Client: My target is a DUF2237 domain-containing protein: MTDDLEDRNVYGTELEPCSTDPMTGFLRDGCCRRVEGDRGRHEICAVMTEEFLRFSRAQGNDLVTPRPEFEFPGLEPGDRWCLCVARWLEAVEADSAPPVVLEATHEAVLRDVEPDLLRDHEHEGRVDSGSGTEE

The starting minibinder is: PTVYEEMREFFKNNGLEEAFDFVKKQFGVTDEDLDKMTAEELRKLVLDLIKEADLSEELKERLKRVIIRFWMMDH

Predicted complex (target, then binder):
Amino acid sequence: MTDDLEDRNVYGTELEPCSTDPMTGFLRDGCCRRVEGDRGRHEICAVMTEEFLRFSRAQGNDLVTPRPEFEFPGLEPGDRWCLCVARWLEAVEADSAPPVVLEATHEAVLRDVEPDLLRDHEHEGRVDSGSGTEE
Amino acid sequence: PTVYEEMREFFKNNGLEEAFDFVKKQFGVTDEDLDKMTAEELRKLVLDLIKEADLSEELKERLKRVIIRFWMMDH
């Protein structure tokens, strides 16, 4: 790591939280940060879909089954989660990729992912409410 | 690098290399044994060893956290 000291999203603005319920992120701080040593690169904030969860489970990446030993509650459609870049791309190849929240997706993904591909899968919803500002 | 070498780097980067070395020594598990395992085999075995290790609950929790992060690398 020698890159930016601040985390930015794919728009070049401040990286927004992805989800604090469930608490996501490689550092478990709710954000899809670029983290040195995170070889999975949990940099894509994705909104879980039934289709993706089924696909991912079939590929050996079971995100549905709770894993208490990993303090993982299991994900449901609608949950937001910081996905590994490679797992997201795998799903794209199979036409099963979940939509992404670009404001909460780290700019580092652009080294491996075309911006148009991300935009084609952009979630139409708002950024998760994991920030300190609330309604 | 092997899956095990990656896991060991995670322990090192979290300041837990010595604690993990203690666990391996306590149960007689060698680096060579671990180098041959798949990610799933490694995670399962290492979690079991941590649970049985003669370490404080604080260290066990910290070691467990590394395994959780390692699991996350595939998920």

Consultant: All structures and binding effects here are computational predictions, with no experimental measurements behind them.

Client: Binder Ile68, in helix 5, packs against target Phe70 and Glu71. Does Ile68Met undermine what the starting template does well?

Consultant: Yes, predicted binding falls, and the variant has no reliable pose. Methionine is also hydrophobic, so isoleucine's compact, branched shape may be what matters.

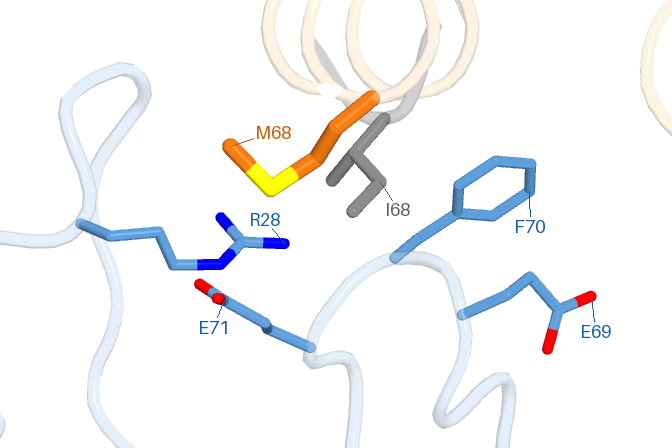
Ile68Met near target Glu69, Phe70 and Glu71, with the old side chain gray, the new one orange and target residues blue. In every panel, a dashed line is a polar contact in that particular model; the discussion ignores those that don't recur across predictions.

Client: Binder Arg69 contacts target Phe26; binder Met72 contacts target Phe26, Arg28 and His42; binder Asp74 only grazes the target. Is the Arg69Phe, Met72Phe, Asp74Leu variant worse at binding?

Consultant: Yes, it is predicted to be worse, with an uncertain placement. Two new rings might crowd the surface, but no single substitution can be blamed.

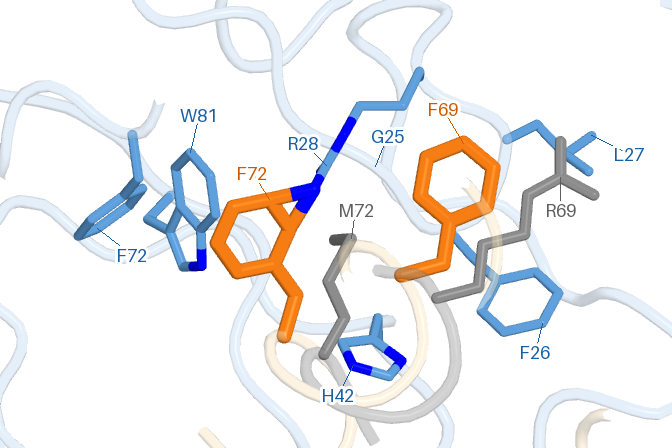
Met72Phe and Arg69Phe near target Phe26, Arg28 and His42.

Client: Binder Met73, in helix 5, rests against target Arg39. Should I prioritize Met73Gln?

Consultant: No particular reason; predicted binding is about unchanged, so Met73 stays. Glutamine packs against target Asp38 and Arg39 and hydrogen-bonds to the backbone of target Arg39 and Gly40. Binder Phe10 loses target Phe26, perhaps offsetting those gains.

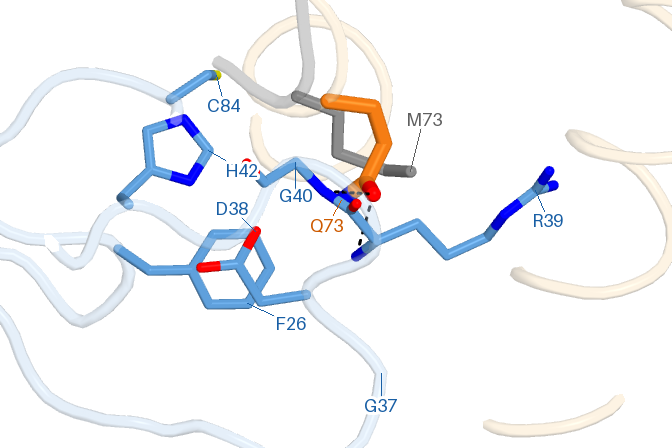
Met73Gln near target Asp38, Arg39 and Gly40.

Client: Binder Arg69, in helix 5, lies against target Phe26. Does Arg69Gln alone bind less or more avidly than the template?

Consultant: More avidly, in the prediction, and it becomes the template. Glutamine keeps the Phe26 contact. A neutral side chain may sit more comfortably near the target's arginines, though the contacts don't establish that.

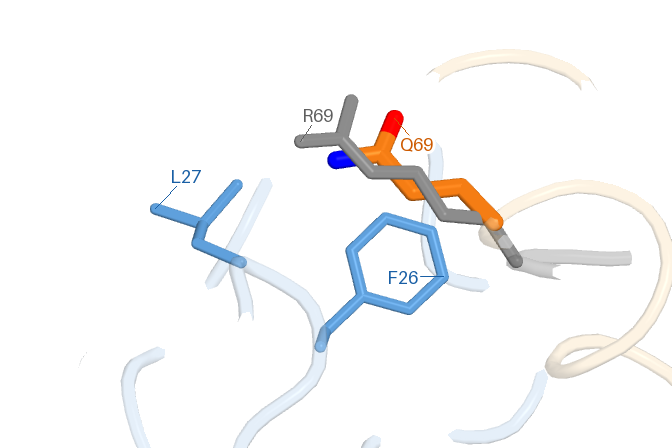
Arg69Gln beside target Phe26 and Leu27.

Client: Binder Ile68 still packs against target Phe70 and Glu71. Say whether Ile68Asp hurts or helps.

Consultant: It hurts predicted binding badly, leaving no dependable pose. Aspartate probably sacrifices hydrophobic packing while bringing negative charge close to the target's glutamates.

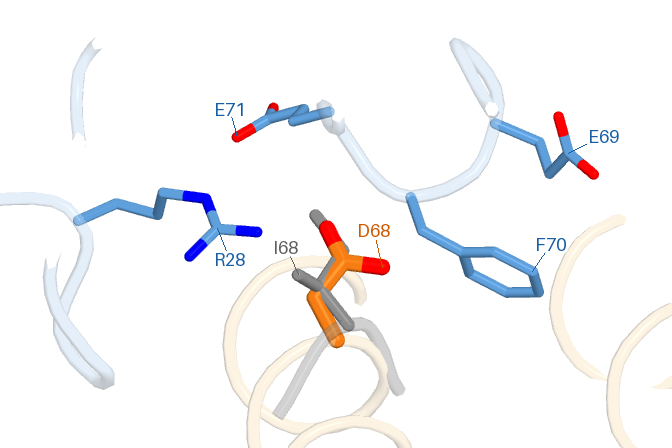
Ile68Asp, laid onto the earlier design's pose, near target Glu69, Phe70 and Glu71.

Client: At that same contact with target Phe70 and Glu71, does Ile68Tyr strengthen binding?

Consultant: No, predicted binding gets much weaker, and the placement is again uncertain. With flexible, charged and aromatic replacements all losing, this spot seems to need isoleucine's size and shape.

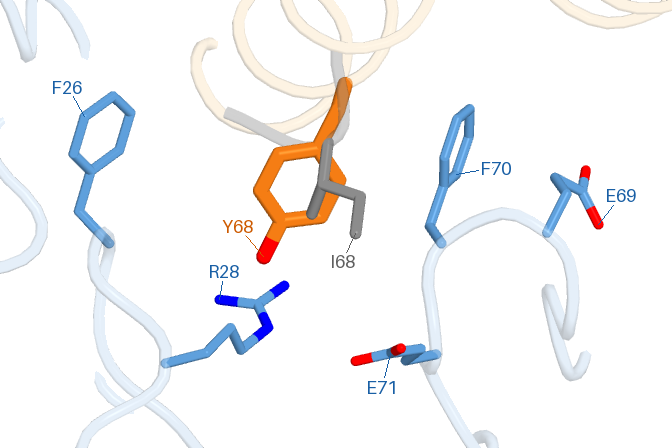
Ile68Tyr near target Phe26, Phe70 and Glu71.

Client: Binder Ala19, in helix 2, makes no lasting target contact. Does Ala19Val undermine the template?

Consultant: No, it keeps pace in the prediction, and Ala19 is retained. Valine doesn't engage the target either, and the binder apparently tolerates the extra bulk.

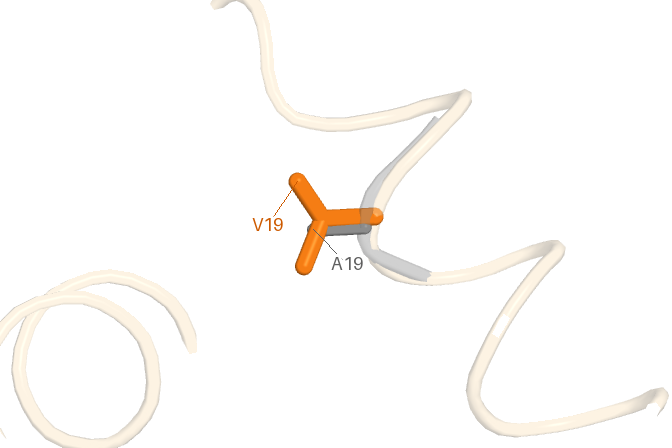
Ala19Val, with the old binder laid onto the new pose and no target residue close enough to draw.

Client: Binder Arg65, in helix 5, forms a salt bridge with target Glu71. Is the Arg65Gly variant worse at binding?

Consultant: Yes, worse by prediction. Glycine makes no stable contact, and binder Lys64 also loses its bridge to Glu71. An unfavorable approach of binder Glu61 to that glutamate disappears, but this seemingly cannot compensate. Glycine may also loosen the helix.

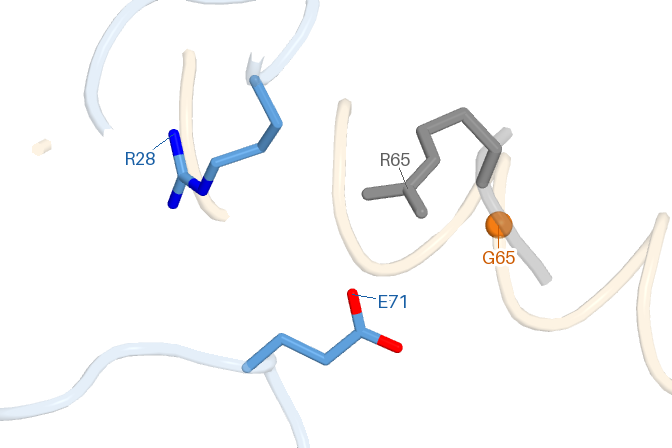
Arg65Gly near target Arg28 and Glu71.

Client: Binder Gln69 rests on target Phe26. Should I prioritize Gln69Gly?

Consultant: No, deprioritize it; predicted binding falls and no clear pose emerges. Shedding arginine's charge is evidently not enough: the position probably needs a side chain to meet Phe26 and support the helix.

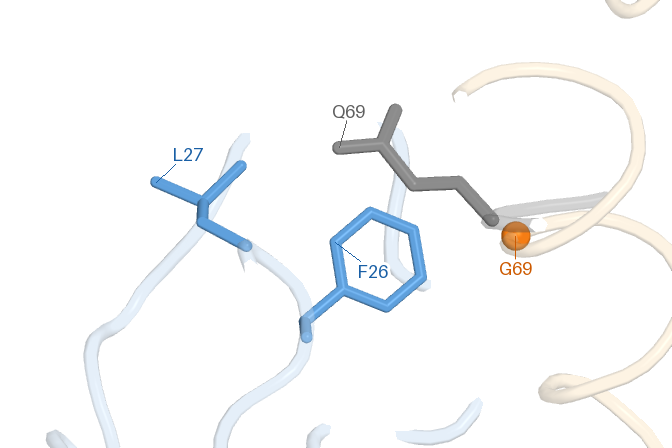
Gln69Gly beside target Phe26 and Leu27.

Client: Binder Leu47, in helix 4, packs against target Phe70. Does the Leu47Asp variant bind less or more avidly?

Consultant: Far less avidly, as modelled, and it cannot be placed with confidence. A carboxylate is probably unwelcome between an aromatic ring and the negative charge of target Glu69.

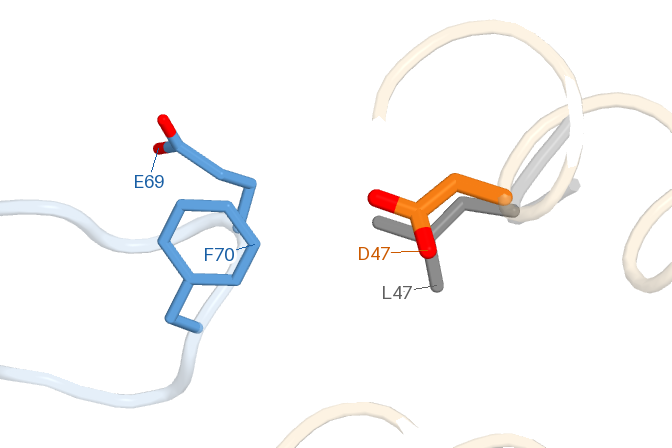
Leu47Asp, laid onto the earlier design's pose, near target Glu69 and Phe70.

Client: Binder His75, the C-terminal residue, only brushes target His42, Asn61, Leu63 and Cys84. Say whether His75Arg hurts or helps.

Consultant: It helps predicted binding and joins the template. Arg75 hydrogen-bonds through its backbone to target Asn61, and also bonds to the backbone of target Asp62. Binder Trp71 gains target Arg67, while binder Met73 gains target Asp38 and a backbone hydrogen bond with target Gly40. Anchoring the tail may settle the neighboring helix.

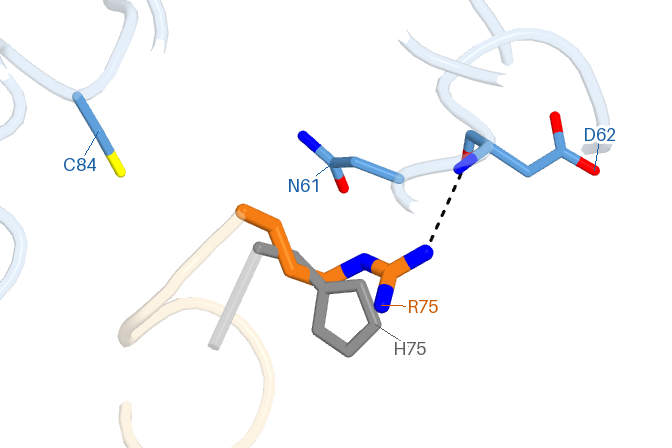
His75Arg near target Asn61, Asp62 and Cys84.

Client: Binder Leu47 now touches both target Glu69 and Phe70. Does Leu47Phe strengthen binding?

Consultant: No, predicted binding gets weaker. Phenylalanine keeps both contacts, but binder Glu6 and Lys64 lose their salt bridges to target Arg39 and Glu71, and binder Trp71 loses target Arg67. The ring may nudge this template out of position.

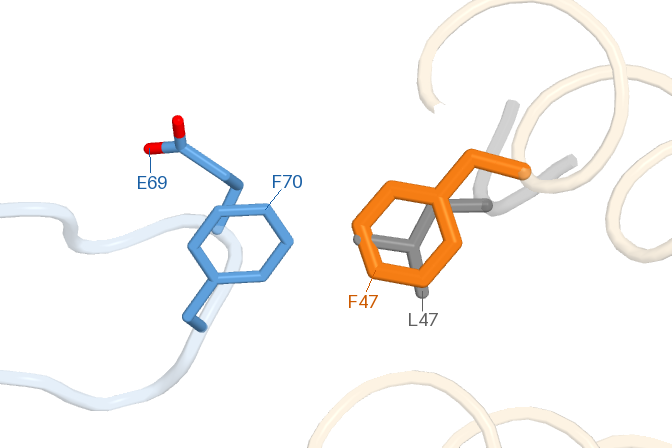
Leu47Phe beside target Glu69 and Phe70.

Client: Binder Thr2 has no regular target contact, while in helix 4 binder Arg43 meets target Phe70 and binder Leu47 meets target Glu69 and Phe70. Does combining Thr2Pro, Arg43Tyr and Leu47Phe undermine the template?

Consultant: No, it builds on it, with better predicted binding, and all three carry forward. Pro2 stays off the target; Tyr43 and Phe47 keep their predecessors' partners. Since Leu47Phe alone lost ground, the gain presumably depends on one or both companions. Tyrosine against Phe70 is plausible, but its effect isn't isolated.

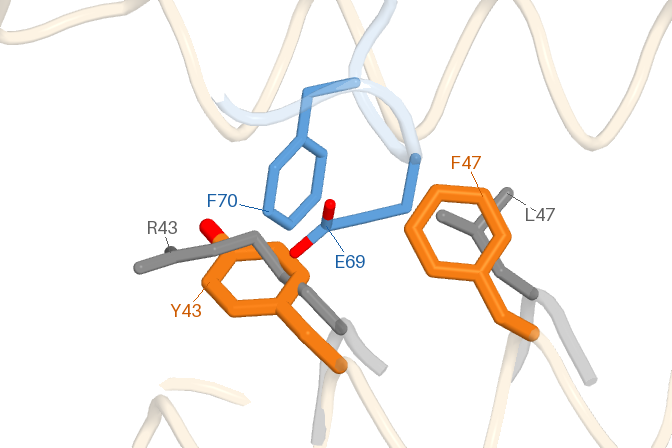
Leu47Phe and Arg43Tyr beside target Glu69 and Phe70.

Client: Binder Glu9, in helix 1, has no consistent target contact. Is the Glu9Ala variant worse at binding?

Consultant: Yes, it is computed to be worse. Alanine makes no contact either, yet binder Met72 loses its packing against target Trp81. Any link is probably indirect.

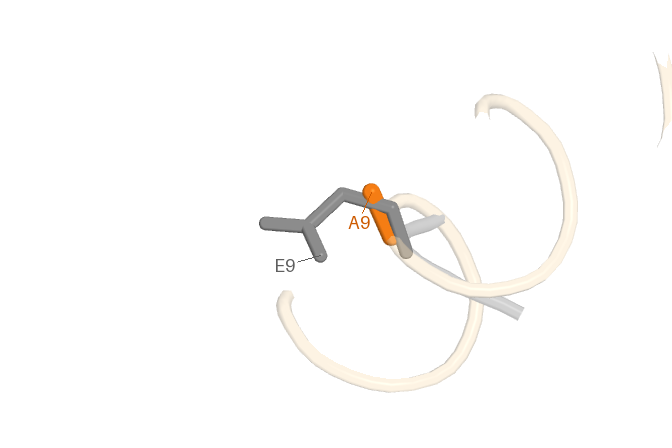
Glu9Ala, with no target residue near enough to draw.

Client: Binder Ala39, in helix 4, also lacks a steady target partner. Should I prioritize Ala39Lys?

Consultant: No, deprioritize it; expected binding drops. Lysine finds no partner either, so the contacts don't explain the loss.

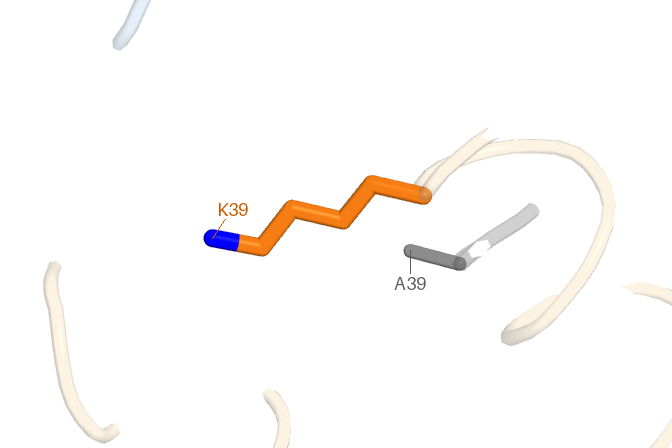
Ala39Lys, with no target residue within drawing range.

Client: Binder Glu6 forms a salt bridge with target Arg39, binder Ile68 packs against target Phe70 and Glu71, and binder Trp71 against target Arg67, Phe70 and Phe72. Does the Glu6Gln, Ile68Met, Trp71Phe variant bind less or more avidly?

Consultant: Much less avidly, the prediction says, with no trustworthy pose. It removes a charge and alters two central hydrophobic residues. Ile68Met already hurt an earlier template, but the blame here can't be apportioned.

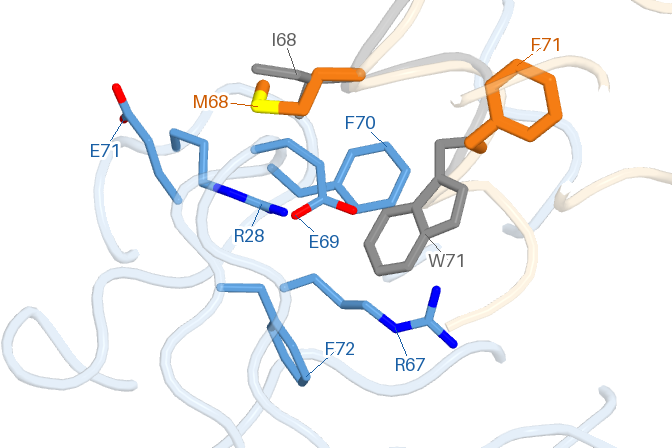
Ile68Met and Trp71Phe near target Arg67, Phe70, Glu71 and Phe72.

Client: Binder Phe47 lies against target Glu69 and Phe70. Say whether Phe47Gly hurts or helps.

Consultant: Neither; predicted binding is comparable, and the template keeps Phe47. Glycine gives up both contacts, but binder Ile67 now reaches target Phe70. Neighbors seem able to cover that ring, making Phe47 dispensable here.

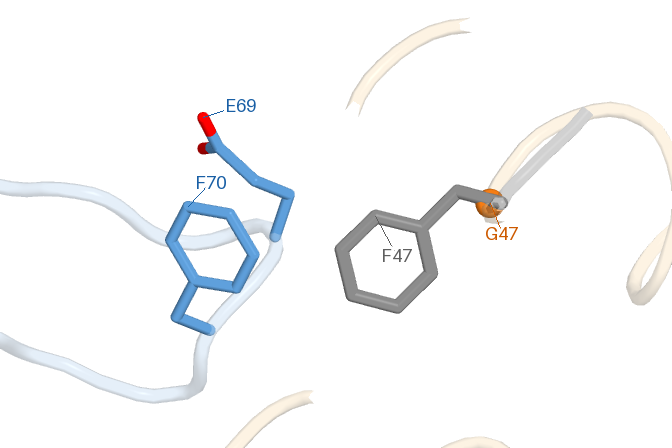
Phe47Gly beside target Glu69 and Phe70.

Client: Starting again from binder Phe47 against target Glu69 and Phe70, does Phe47Trp strengthen binding?

Consultant: No, predicted binding gets far weaker. Tryptophan keeps Phe70 but loses Glu69. Its larger ring probably fits poorly at a position that tolerates an empty space better than excess bulk or negative charge.

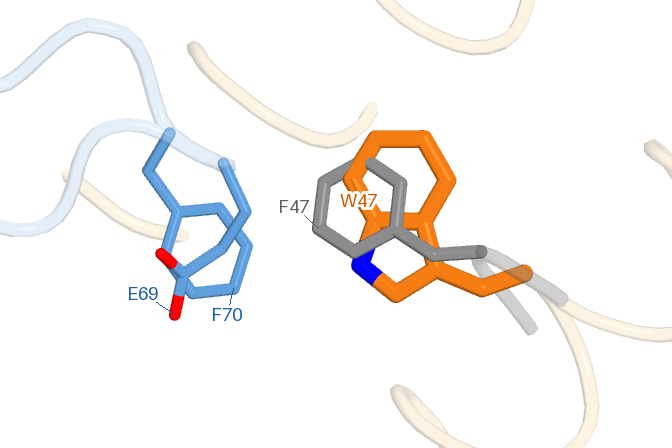
Phe47Trp beside target Glu69 and Phe70.

Client: Which design is best overall?

Consultant: The template carrying Thr2Pro, Arg43Tyr, Leu47Phe, Arg69Gln and His75Arg. It is predicted to bind far better than the start, with a confidently modelled interface.

Its sequence is: PPVYEEMREFFKNNGLEEAFDFVKKQFGVTDEDLDKMTAEELYKLVFDLIKEADLSEELKERLKRVIIQFWMMDR

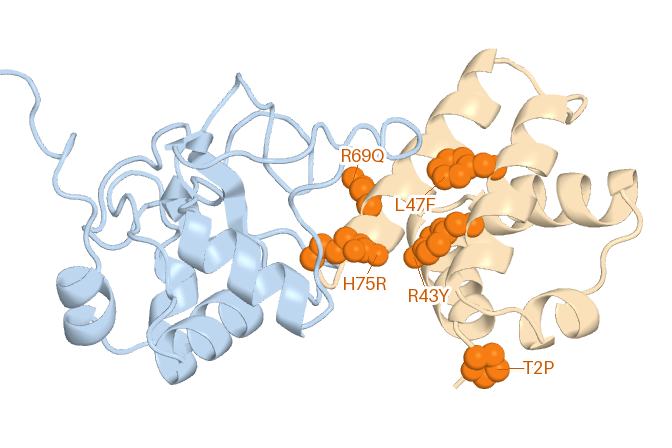
The whole final complex, with the target pale blue, the binder pale orange and side chains that differ from the start as orange spheres.

Client: What does this target want from a binder?

Consultant: The predictions favor well-fitted hydrophobic packing against its loops, mainly from binder helix 5. Target Phe70 is the hub, met by binder Tyr43, Phe47, Ile68 and Trp71. Position 68 favors compact, branched isoleucine over every replacement tried. Trp71 and Met72 pack extensively, though neither was changed alone.

At target Phe26, neutral glutamine suits binder position 69 better than arginine or glycine. Binder position 73 accepts methionine or glutamine.

Around that packing, the predictions favor complementary charges: binder Lys64 and Arg65 facing target Glu71, and binder Glu6 and Glu40 facing target Arg39 and Arg67. Of these, only Arg65 was changed alone. Arginine is also favored at binder position 75, securing the tail near target Asn61 and Asp62.

In the binder, they argue against aspartate at 47 or 68, tryptophan at 47, tyrosine at 68, and glycine at 65 or 69. Even positions off the interface need care, since Glu9Ala and Ala39Lys both weaken predicted binding.